# A nanobody against an Actinomycetes cupin domain-containing protein

The binder covers a surface made largely of loops from the two ends of its target, a cupin domain-containing protein from Actinomycetes. A short strand and the loop after it come from near the N-terminus, while a short helix and the tail beyond it come from the C-terminus.

Target sequence: MAEPRLFLTEPAICLSAAGGVQIATPPRLNLIVGTQLMAVKLVLPAGFDHPWHNHPEHESMGVVVRGRVRMRIGDDDDIELGPGDVWHHPVGVYHSTHAPEEAWVVEMHSPLRPDLVGLQNKE

Starting nanobody (VHH) sequence: EVQLVESGGGLVQAGGSLRLSCAASGFTFSNKVMTWYRQAPGKEREWVAAITSEGITLYADSVKGRFTISRDNSKNTVYLQMNSLKPEDTAVYYCNVVIRDSSGEVTEYWGQGTQVTVSS

Predicted complex (target, then binder):
Amino acid sequence: MAEPRLFLTEPAICLSAAGGVQIATPPRLNLIVGTQLMAVKLVLPAGFDHPWHNHPEHESMGVVVRGRVRMRIGDDDDIELGPGDVWHHPVGVYHSTHAPEEAWVVEMHSPLRPDLVGLQNKE
Amino acid sequence: EVQLVESGGGLVQAGGSLRLSCAASGFTFSNKVMTWYRQAPGKEREWVAAITSEGITLYADSVKGRFTISRDNSKNTVYLQMNSLKPEDTAVYYCNVVIRDSSGEVTEYWGQGTQVTVSS
Repeated sequence: MAEPRLFLTEPAICLSAAGGVQIATPPRLNLIVGTQLMAVKLVLPAGFDHPWHNHPEHESMGVVVRGRVRMRIGDDDDIELGPGDVWHHPVGVYHSTHAPEEAWVVEMHSPLRPDLVGLQNKE
Repeated sequence: EVQLVESGGGLVQAGGSLRLSCAASGFTFSNKVMTWYRQAPGKEREWVAAITSEGITLYADSVKGRFTISRDNSKNTVYLQMNSLKPEDTAVYYCNVVIRDSSGEVTEYWGQGTQVTVSS
């Protein structure tokens, strides 16, 4: 009997460091890792700020579940996203995300994020 | 205690090959994702390759087709076969495992690193 992978029922991971780099406004996350893609639920604390960066080998799409986020993607103007709004971070395109208040988002990544895939390791 | 011990680094000419090993102890190895990182002088540490417990392999674009990650669960060892080496591959190579506890708290474990130097 196949067991369904339940999204977000496990205790959330507090991501205070990744790849040896400390994260100043740590999000809390849950993840599901498939073969070709992965899904991440993120709880972004109030004041969350992920500065201008890109992922040269990966793309992502996401949806706001709760709250609002402000994004800049490539050369576009800043955009505010609320519940139900969807974004796309294309491979290699610089972007930034800010959450003035707590926000919940789900983001899907492809290919698998190697910096996140190890977070499925349990004691 | 968790320990990761890298070996196999050295000096090699461009186009050559090296095989790195990481012997792991202090945790259940067979069900963990294992990862290699590297750090060149004056640069930030960067991800290189990962292997899941199911054998799915992931590679940075800069090493795809040249490097192969593998594991031997009977020896608690992860390997990095590095072929067609370039001077840009010169770095300290680190073995890494990330483990979370039942409360969701994460600990990153790192080896001491092994130096790889590729001469032109």

Numbering runs sequentially along each chain and follows no antibody scheme. All structures and effects on binding described here are computed predictions, and none is a laboratory measurement. Each candidate is built on the best design so far, called the baseline, and compared with it. Its mutations carry forward only if it becomes the new baseline.

## The target's tail and N-terminal strand

The first candidate carries K32N in CDR1, where the binder's Lys32 rests against target Asn121 and hydrogen-bonds to the backbone of Lys122. It comes out far behind in the prediction. No reliable bound arrangement emerges, so new contacts cannot be read. Asparagine may be too short to reach the tail as lysine does.

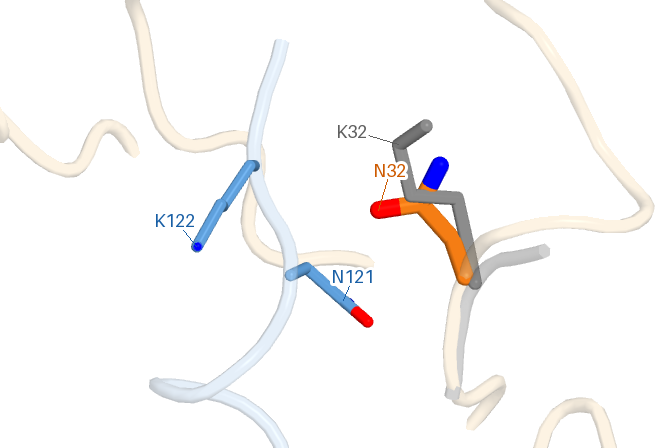
K32N is laid onto the earlier design's pose beside target Asn121 and Lys122, with the old side chain gray, the new one orange and target residues blue. The close-ups each come from a single predicted structure, whose polar contacts are dashed; the text goes by what most predictions agree on, which may be fewer bonds.

S102D and G104V change two CDR3 residues that only graze the target, Ser102 at Pro11 and Glu123, and Gly104 along the strand from Ala12 to Cys14. The pair underperforms in silico. Val104 lies against target Ala12 and Ile13 and pairs its backbone with Cys14, but Asp102 puts a negative charge near target Glu123. The binder's Arg100 also rearranges its contacts, losing its salt bridge to target Glu10. Repulsion or this rearrangement may outweigh the added packing.

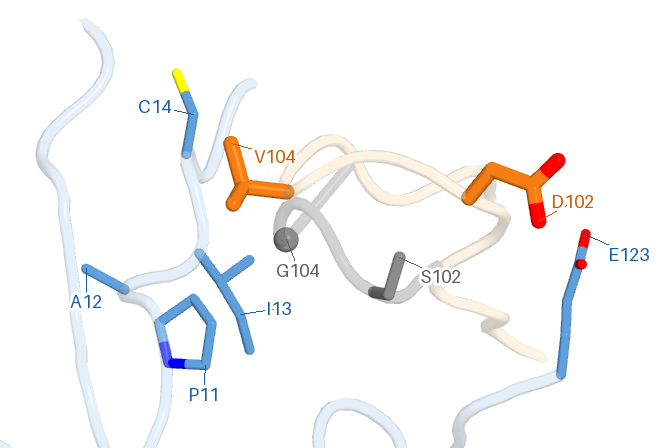
G104V and S102D are shown with target Pro11 to Cys14 and Glu123.

R100S replaces a CDR3 arginine that forms a salt bridge with target Glu10, leans on Ile13 and Lys122, and hydrogen-bonds to the Leu119 backbone. Its own backbone pairs with target Asn121 and Glu123. The mutation is expected to enhance affinity and enters the baseline. Ser100 keeps the backbone pairing and adds a hydrogen bond to the Asn121 backbone, while the backbone of binder Ser103 gains one to target Arg28. Removing a long, positive side chain from beside target Lys122 plausibly repays the lost salt bridge.

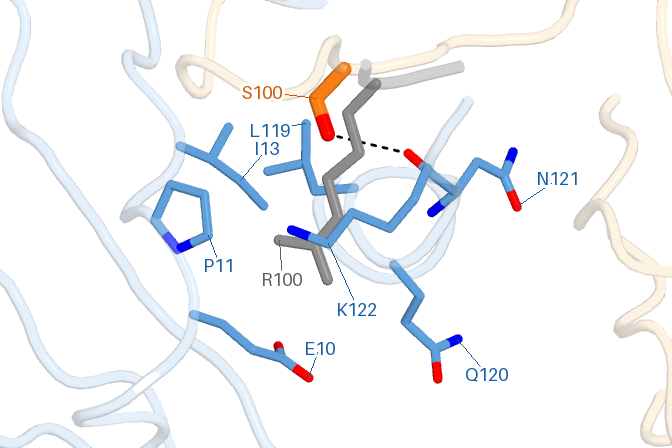
R100S is shown among target Glu10, Ile13 and Leu119 to Lys122.

## The helix, the glycine loop and the tail

The next candidate combines L58Y and D101N. In CDR2, Leu58 covers target Leu112, Pro114 and Val117, and in CDR3, Asp101 touches target Glu123. The prediction is essentially unchanged, and neither mutation is kept. Both new residues hold the same partners, suggesting that this hydrophobic patch has room for a ring and that the Glu123 contact needs no charge on the binder.

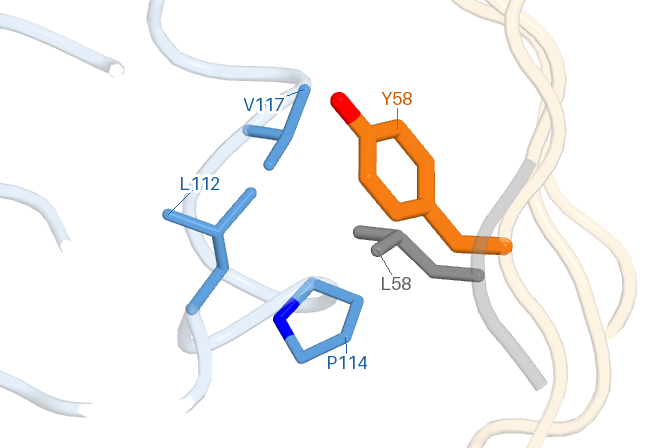
L58Y faces target Leu112, Pro114 and Val117.

K32S and E108Q alter separate sites. The binder's Lys32 holds the tail at Asn121 and Lys122, while Glu108 in CDR3 sits against target Ala17 and Ala18 and hydrogen-bonds to the backbone of Gly19 and Gly20. This candidate is far inferior by the score, and it cannot be placed on the target with confidence. A carboxylate suits the exposed backbone amides of a glycine loop, so neutralizing it while shortening the lysine may loosen both attachments.

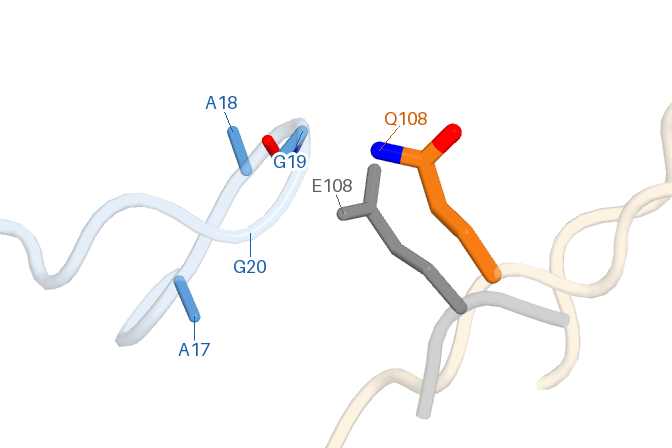
E108Q appears beside the target loop from Ala17 to Gly20.

S100N exchanges the serine that bonds to the backbone of target Asn121 and Glu123. It comes out level with the baseline, so serine stays. Asn100 preserves those bonds and recovers arginine's contacts with target Leu119 and Lys122. Since both neutral residues serve, arginine's drawback is probably its charge or length.

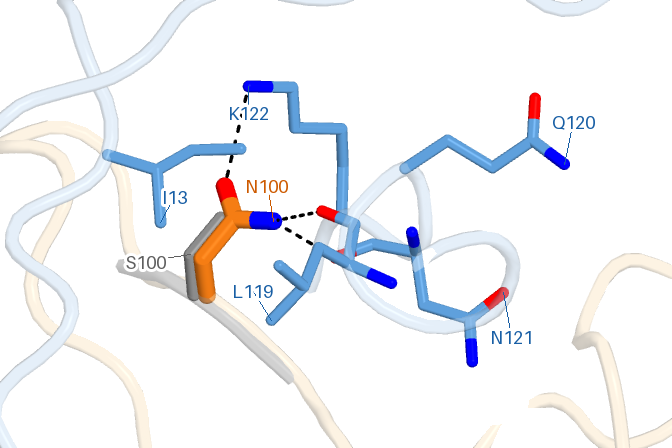
S100N is drawn with target Ile13 and Leu119 to Lys122.

## Between the N-terminal loop and the helix

V106I enlarges a CDR3 valine that only brushes target Ile13, Cys14, Ser16 and Leu119. The change is predicted to boost binding, and the baseline now holds R100S and V106I. Ile106 settles against target Leu15, so the extra carbon probably closes a gap between hydrophobic side chains.

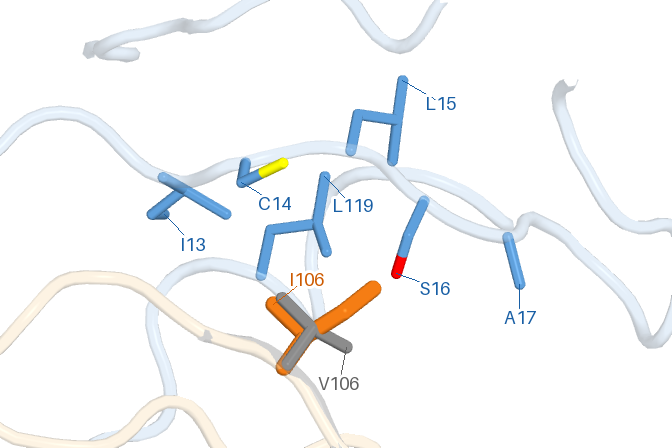
V106I is shown near target Ile13 to Ala17 and Leu119.

In CDR1, V33R replaces a valine that lies on target Val117 and Gly118 and bonds through its backbone to Asn121. The candidate underperforms badly in silico. Arg33 keeps the Asn121 bond, touches Gly118 and Leu119, and adds hydrogen bonds to the backbone of target Pro114, Asp115 and Val117. These contacts alone do not explain the loss. Burying a large charged group against the helix may cost more than the bonds return.

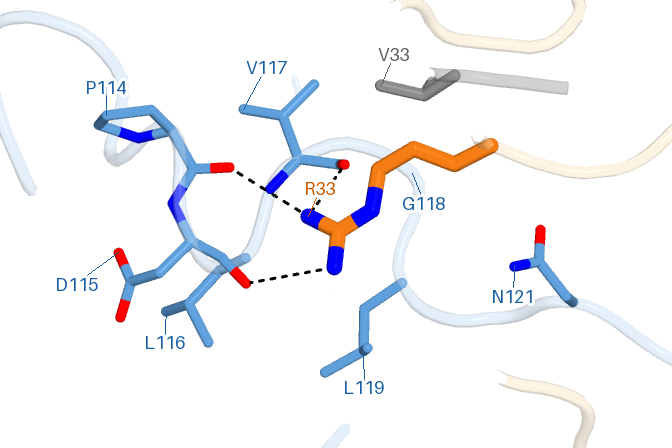
V33R is drawn against target Pro114 to Leu119 and Asn121.

## The CDR3 loop and neighboring CDRs

I99Y and E105F introduce aromatic rings into CDR3, where Ile99 contacts target Lys122 and Glu123, and Glu105 forms a salt bridge with target Arg28. Together they are expected to reduce affinity sharply. Tyr99 extends its contact to Asn121, but Phe105 finds no stable partner. The binder also loses the extra Ser100 bond to Asn121 and the Asp101 contact with Glu123. Either the missing salt bridge or a disturbed fit along the tail could be responsible.

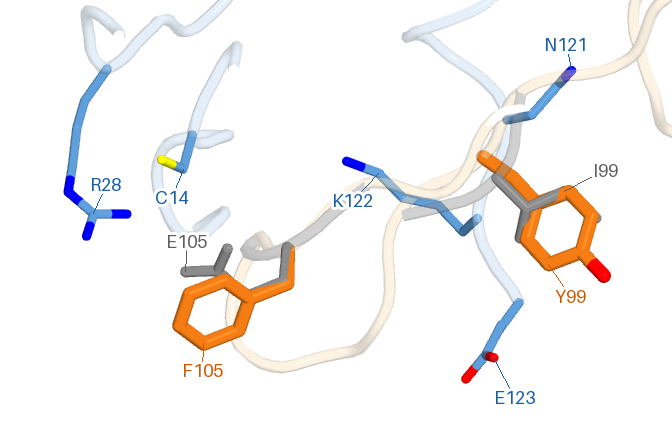
I99Y and E105F appear with target Cys14, Arg28 and Asn121 to Glu123.

S102M lengthens a binder serine that skims target Pro11 and Glu123. It makes no appreciable difference to the prediction and is not kept. Met102 has only a glancing contact with Pro11, so it likely buries little surface.

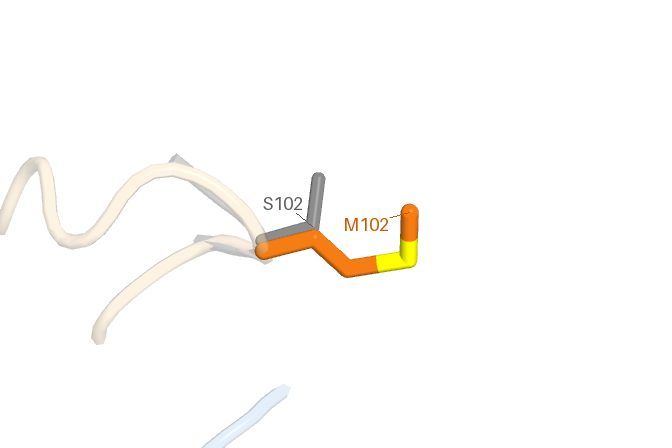
S102M is shown with no target residue close enough to draw.

K32S now appears alone, removing the lysine that touches target Asn121 and bonds to the Lys122 backbone. It is predicted to diminish binding. Ser32 hardly reaches Asn121 and loses the hydrogen bond, consistent with a need for length here. The larger loss when it was paired with E108Q hints that the binder's Glu108 matters too, although the baselines differ.

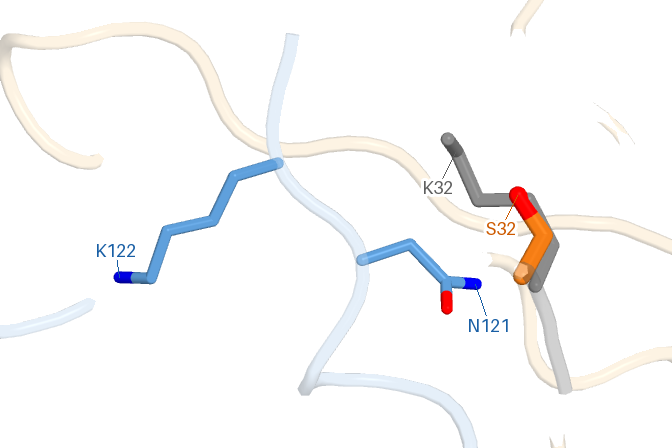
K32S sits beside target Asn121 and Lys122.

V98K and G104L change CDR3 residues that bond through their backbones, Val98 to target Asn121 and Gly104 to target Cys14. This candidate falls far behind in the prediction and yields no dependable complex. Lysine may bring unwelcome charge near the tail, or leucine may hinder pairing with the strand, but the effects cannot be separated.

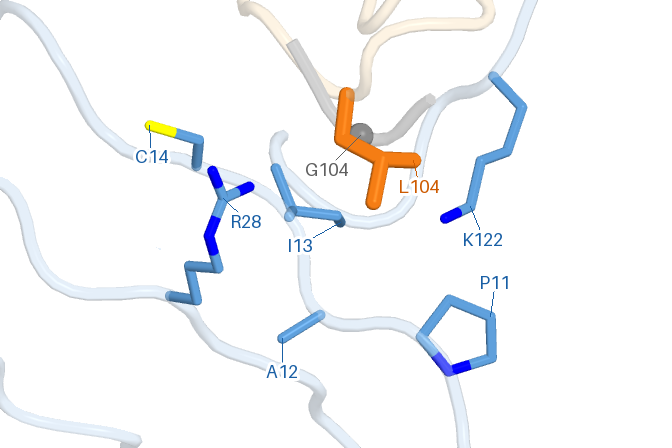
G104L is drawn with target Pro11 to Cys14, Arg28 and Lys122.

K32H and D101H place histidines along the tail, where the binder's Lys32 engages Asn121 and Lys122 and its Asp101 touches Glu123. The result is inferior by the score. His32 retains lysine's contacts, His101 adds a hydrogen bond to Glu123, and Ser100 now touches target Ile13. However, binder Leu58, Ile99 and Ile106 lose target Val117, Lys122 and Leu15, respectively. Local gains seem to come at the expense of packing elsewhere.

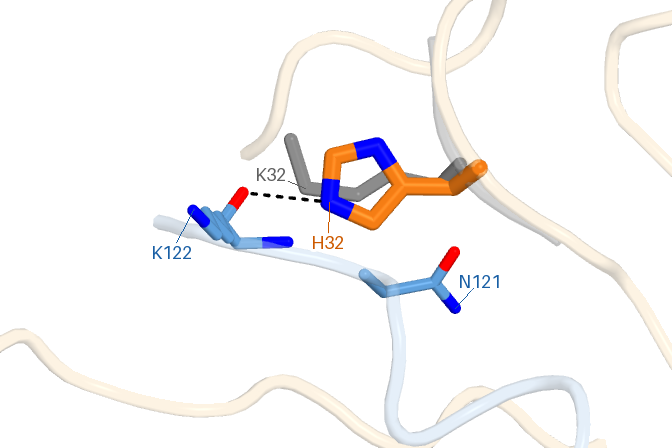
K32H is shown next to target Asn121 and Lys122.

E54D shortens a CDR2 glutamate with no lasting target contact, and I106P replaces the isoleucine on target Leu15. The combination is predicted to diminish binding greatly. Asp54 remains unengaged, while Pro106 touches target Cys14 instead of Leu15. Contacts with target Ala17, Asn121 and Glu123 also thin out. Proline is the likelier cause because it constrains the CDR3 backbone, though it is not tested alone.

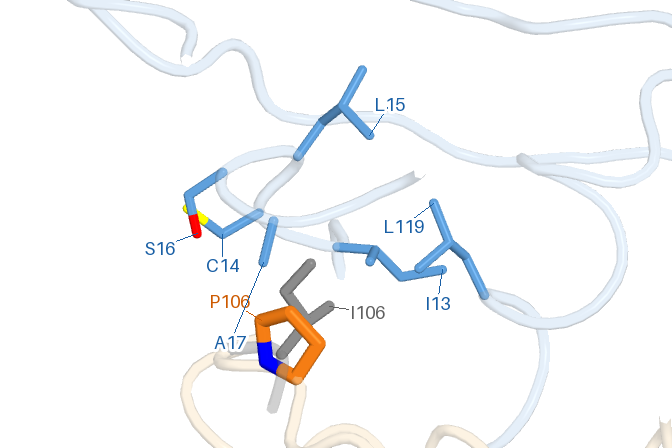
I106P appears near target Ile13 to Ala17 and Leu119.

S103Q changes the CDR3 serine whose backbone bonds to target Arg28. The candidate performs on a par with the baseline in silico, and serine remains. Gln103 makes the same bond, which probably depends little on the side chain.

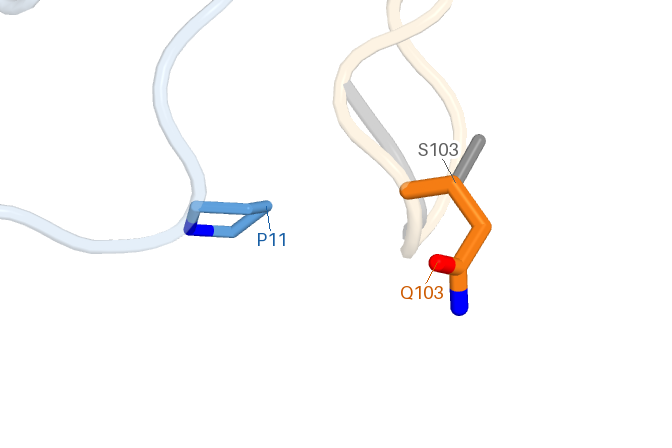
S103Q is drawn with target Pro11.

## The base of CDR3 and the CDR2 patch

I106V and E108D each trim a carbon, from the binder's Ile106 on target Leu15 and from its Glu108 on the loop from Ala17 to Gly20. They are expected to reduce affinity. Val106 touches target Leu119 instead, and Asp108 loses the loop hydrogen bonds, scarcely reaching Gly20. Binder Tyr37, Leu58 and Ile99 also lose packing. Aspartate looks too short, but undoing the earlier gain at position 106 could itself account for the outcome.

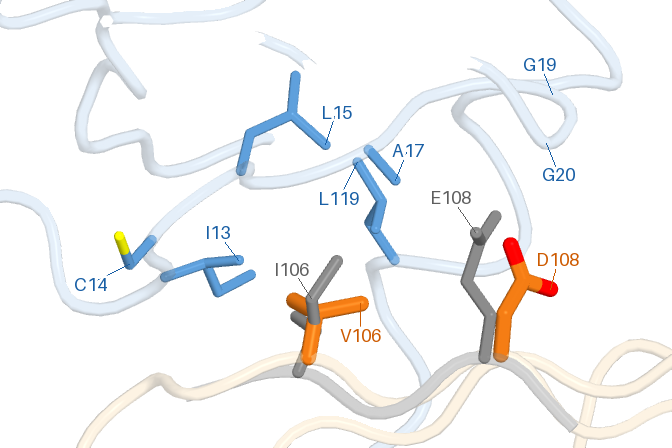
I106V and E108D are shown with target residues including Leu15, Ala17, Gly19, Gly20 and Leu119.

I99L moves the branch point of the binder side chain that lies on target Lys122 and Glu123. Predicted binding holds steady, and isoleucine stays. Leu99 meets the tail only lightly, and binder Asp101 loses Glu123, suggesting that these contacts contribute little.

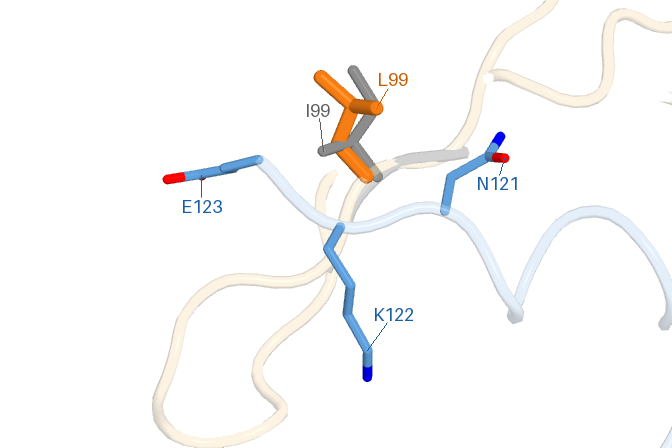
I99L lies alongside target Asn121 to Glu123.

L58Y and V98T pair a change at the CDR2 leucine on target Leu112, Pro114 and Val117 with one at the CDR3 valine whose backbone bonds to target Asn121. The candidate comes out ahead in the prediction and becomes the baseline. Both residues keep the same partners, so the contacts do not explain the gain. L58Y made no difference alongside D101N, which hints at a role for threonine, a more polar residue of valine's shape, but neither mutation is isolated.

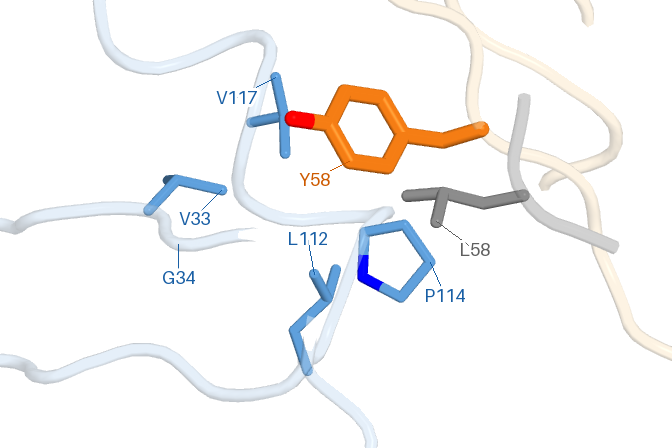
L58Y is drawn with target Val33, Gly34, Leu112, Pro114 and Val117.

## The whole interface

The best design carries L58Y, V98T, R100S and V106I. It is far superior to the starting nanobody by the score, and its interface is predicted with moderate confidence.

Final sequence: EVQLVESGGGLVQAGGSLRLSCAASGFTFSNKVMTWYRQAPGKEREWVAAITSEGITYYADSVKGRFTISRDNSKNTVYLQMNSLKPEDTAVYYCNVTISDSSGEITEYWGQGTQVTVSS

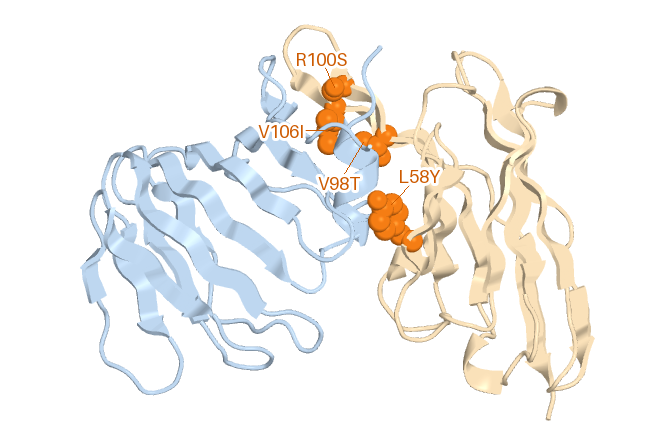
The final complex shows the target in pale blue and the binder in pale orange, with side chains that differ from the start as orange spheres.

The predictions favor a binder that makes extensive use of backbone hydrogen bonds. Binder positions 33, 98 and 100 hold the target's tail this way, while Gly104 pairs with target Cys14. Position 100 does best with a small, neutral, polar residue such as serine or asparagine, and lysine is the best residue tried at 32. Glutamate at 108 has the reach for the target's glycine loop, and glutamate at 105 complements target Arg28, although the evidence for both comes from paired mutations.

Around these polar contacts, the predictions favor well-fitted hydrophobic packing: binder Ile106 on target Leu15, binder Val33 on the helix, and binder Tyr58, in combination with Thr98, on target Leu112, Pro114 and Val117. In the framework, Trp47 covers the start of the helix, and Tyr37 and Trp110 cover the glycine loop. There is some freedom, since leucine at 99, methionine at 102 and glutamine at 103 are all tolerated.

The predictions disfavor arginine at binder positions 33 and 100 and short side chains at 32. Less certainly, because they were tried only in pairs, they also argue against lysine at 98, an acid at 102, bulk at 104, aromatic rings at 99 and 105, and proline at 106. On this modelled surface, added contacts alone are a poor guide, and a side chain does best when its size and charge leave the neighboring backbone bonds and packing intact.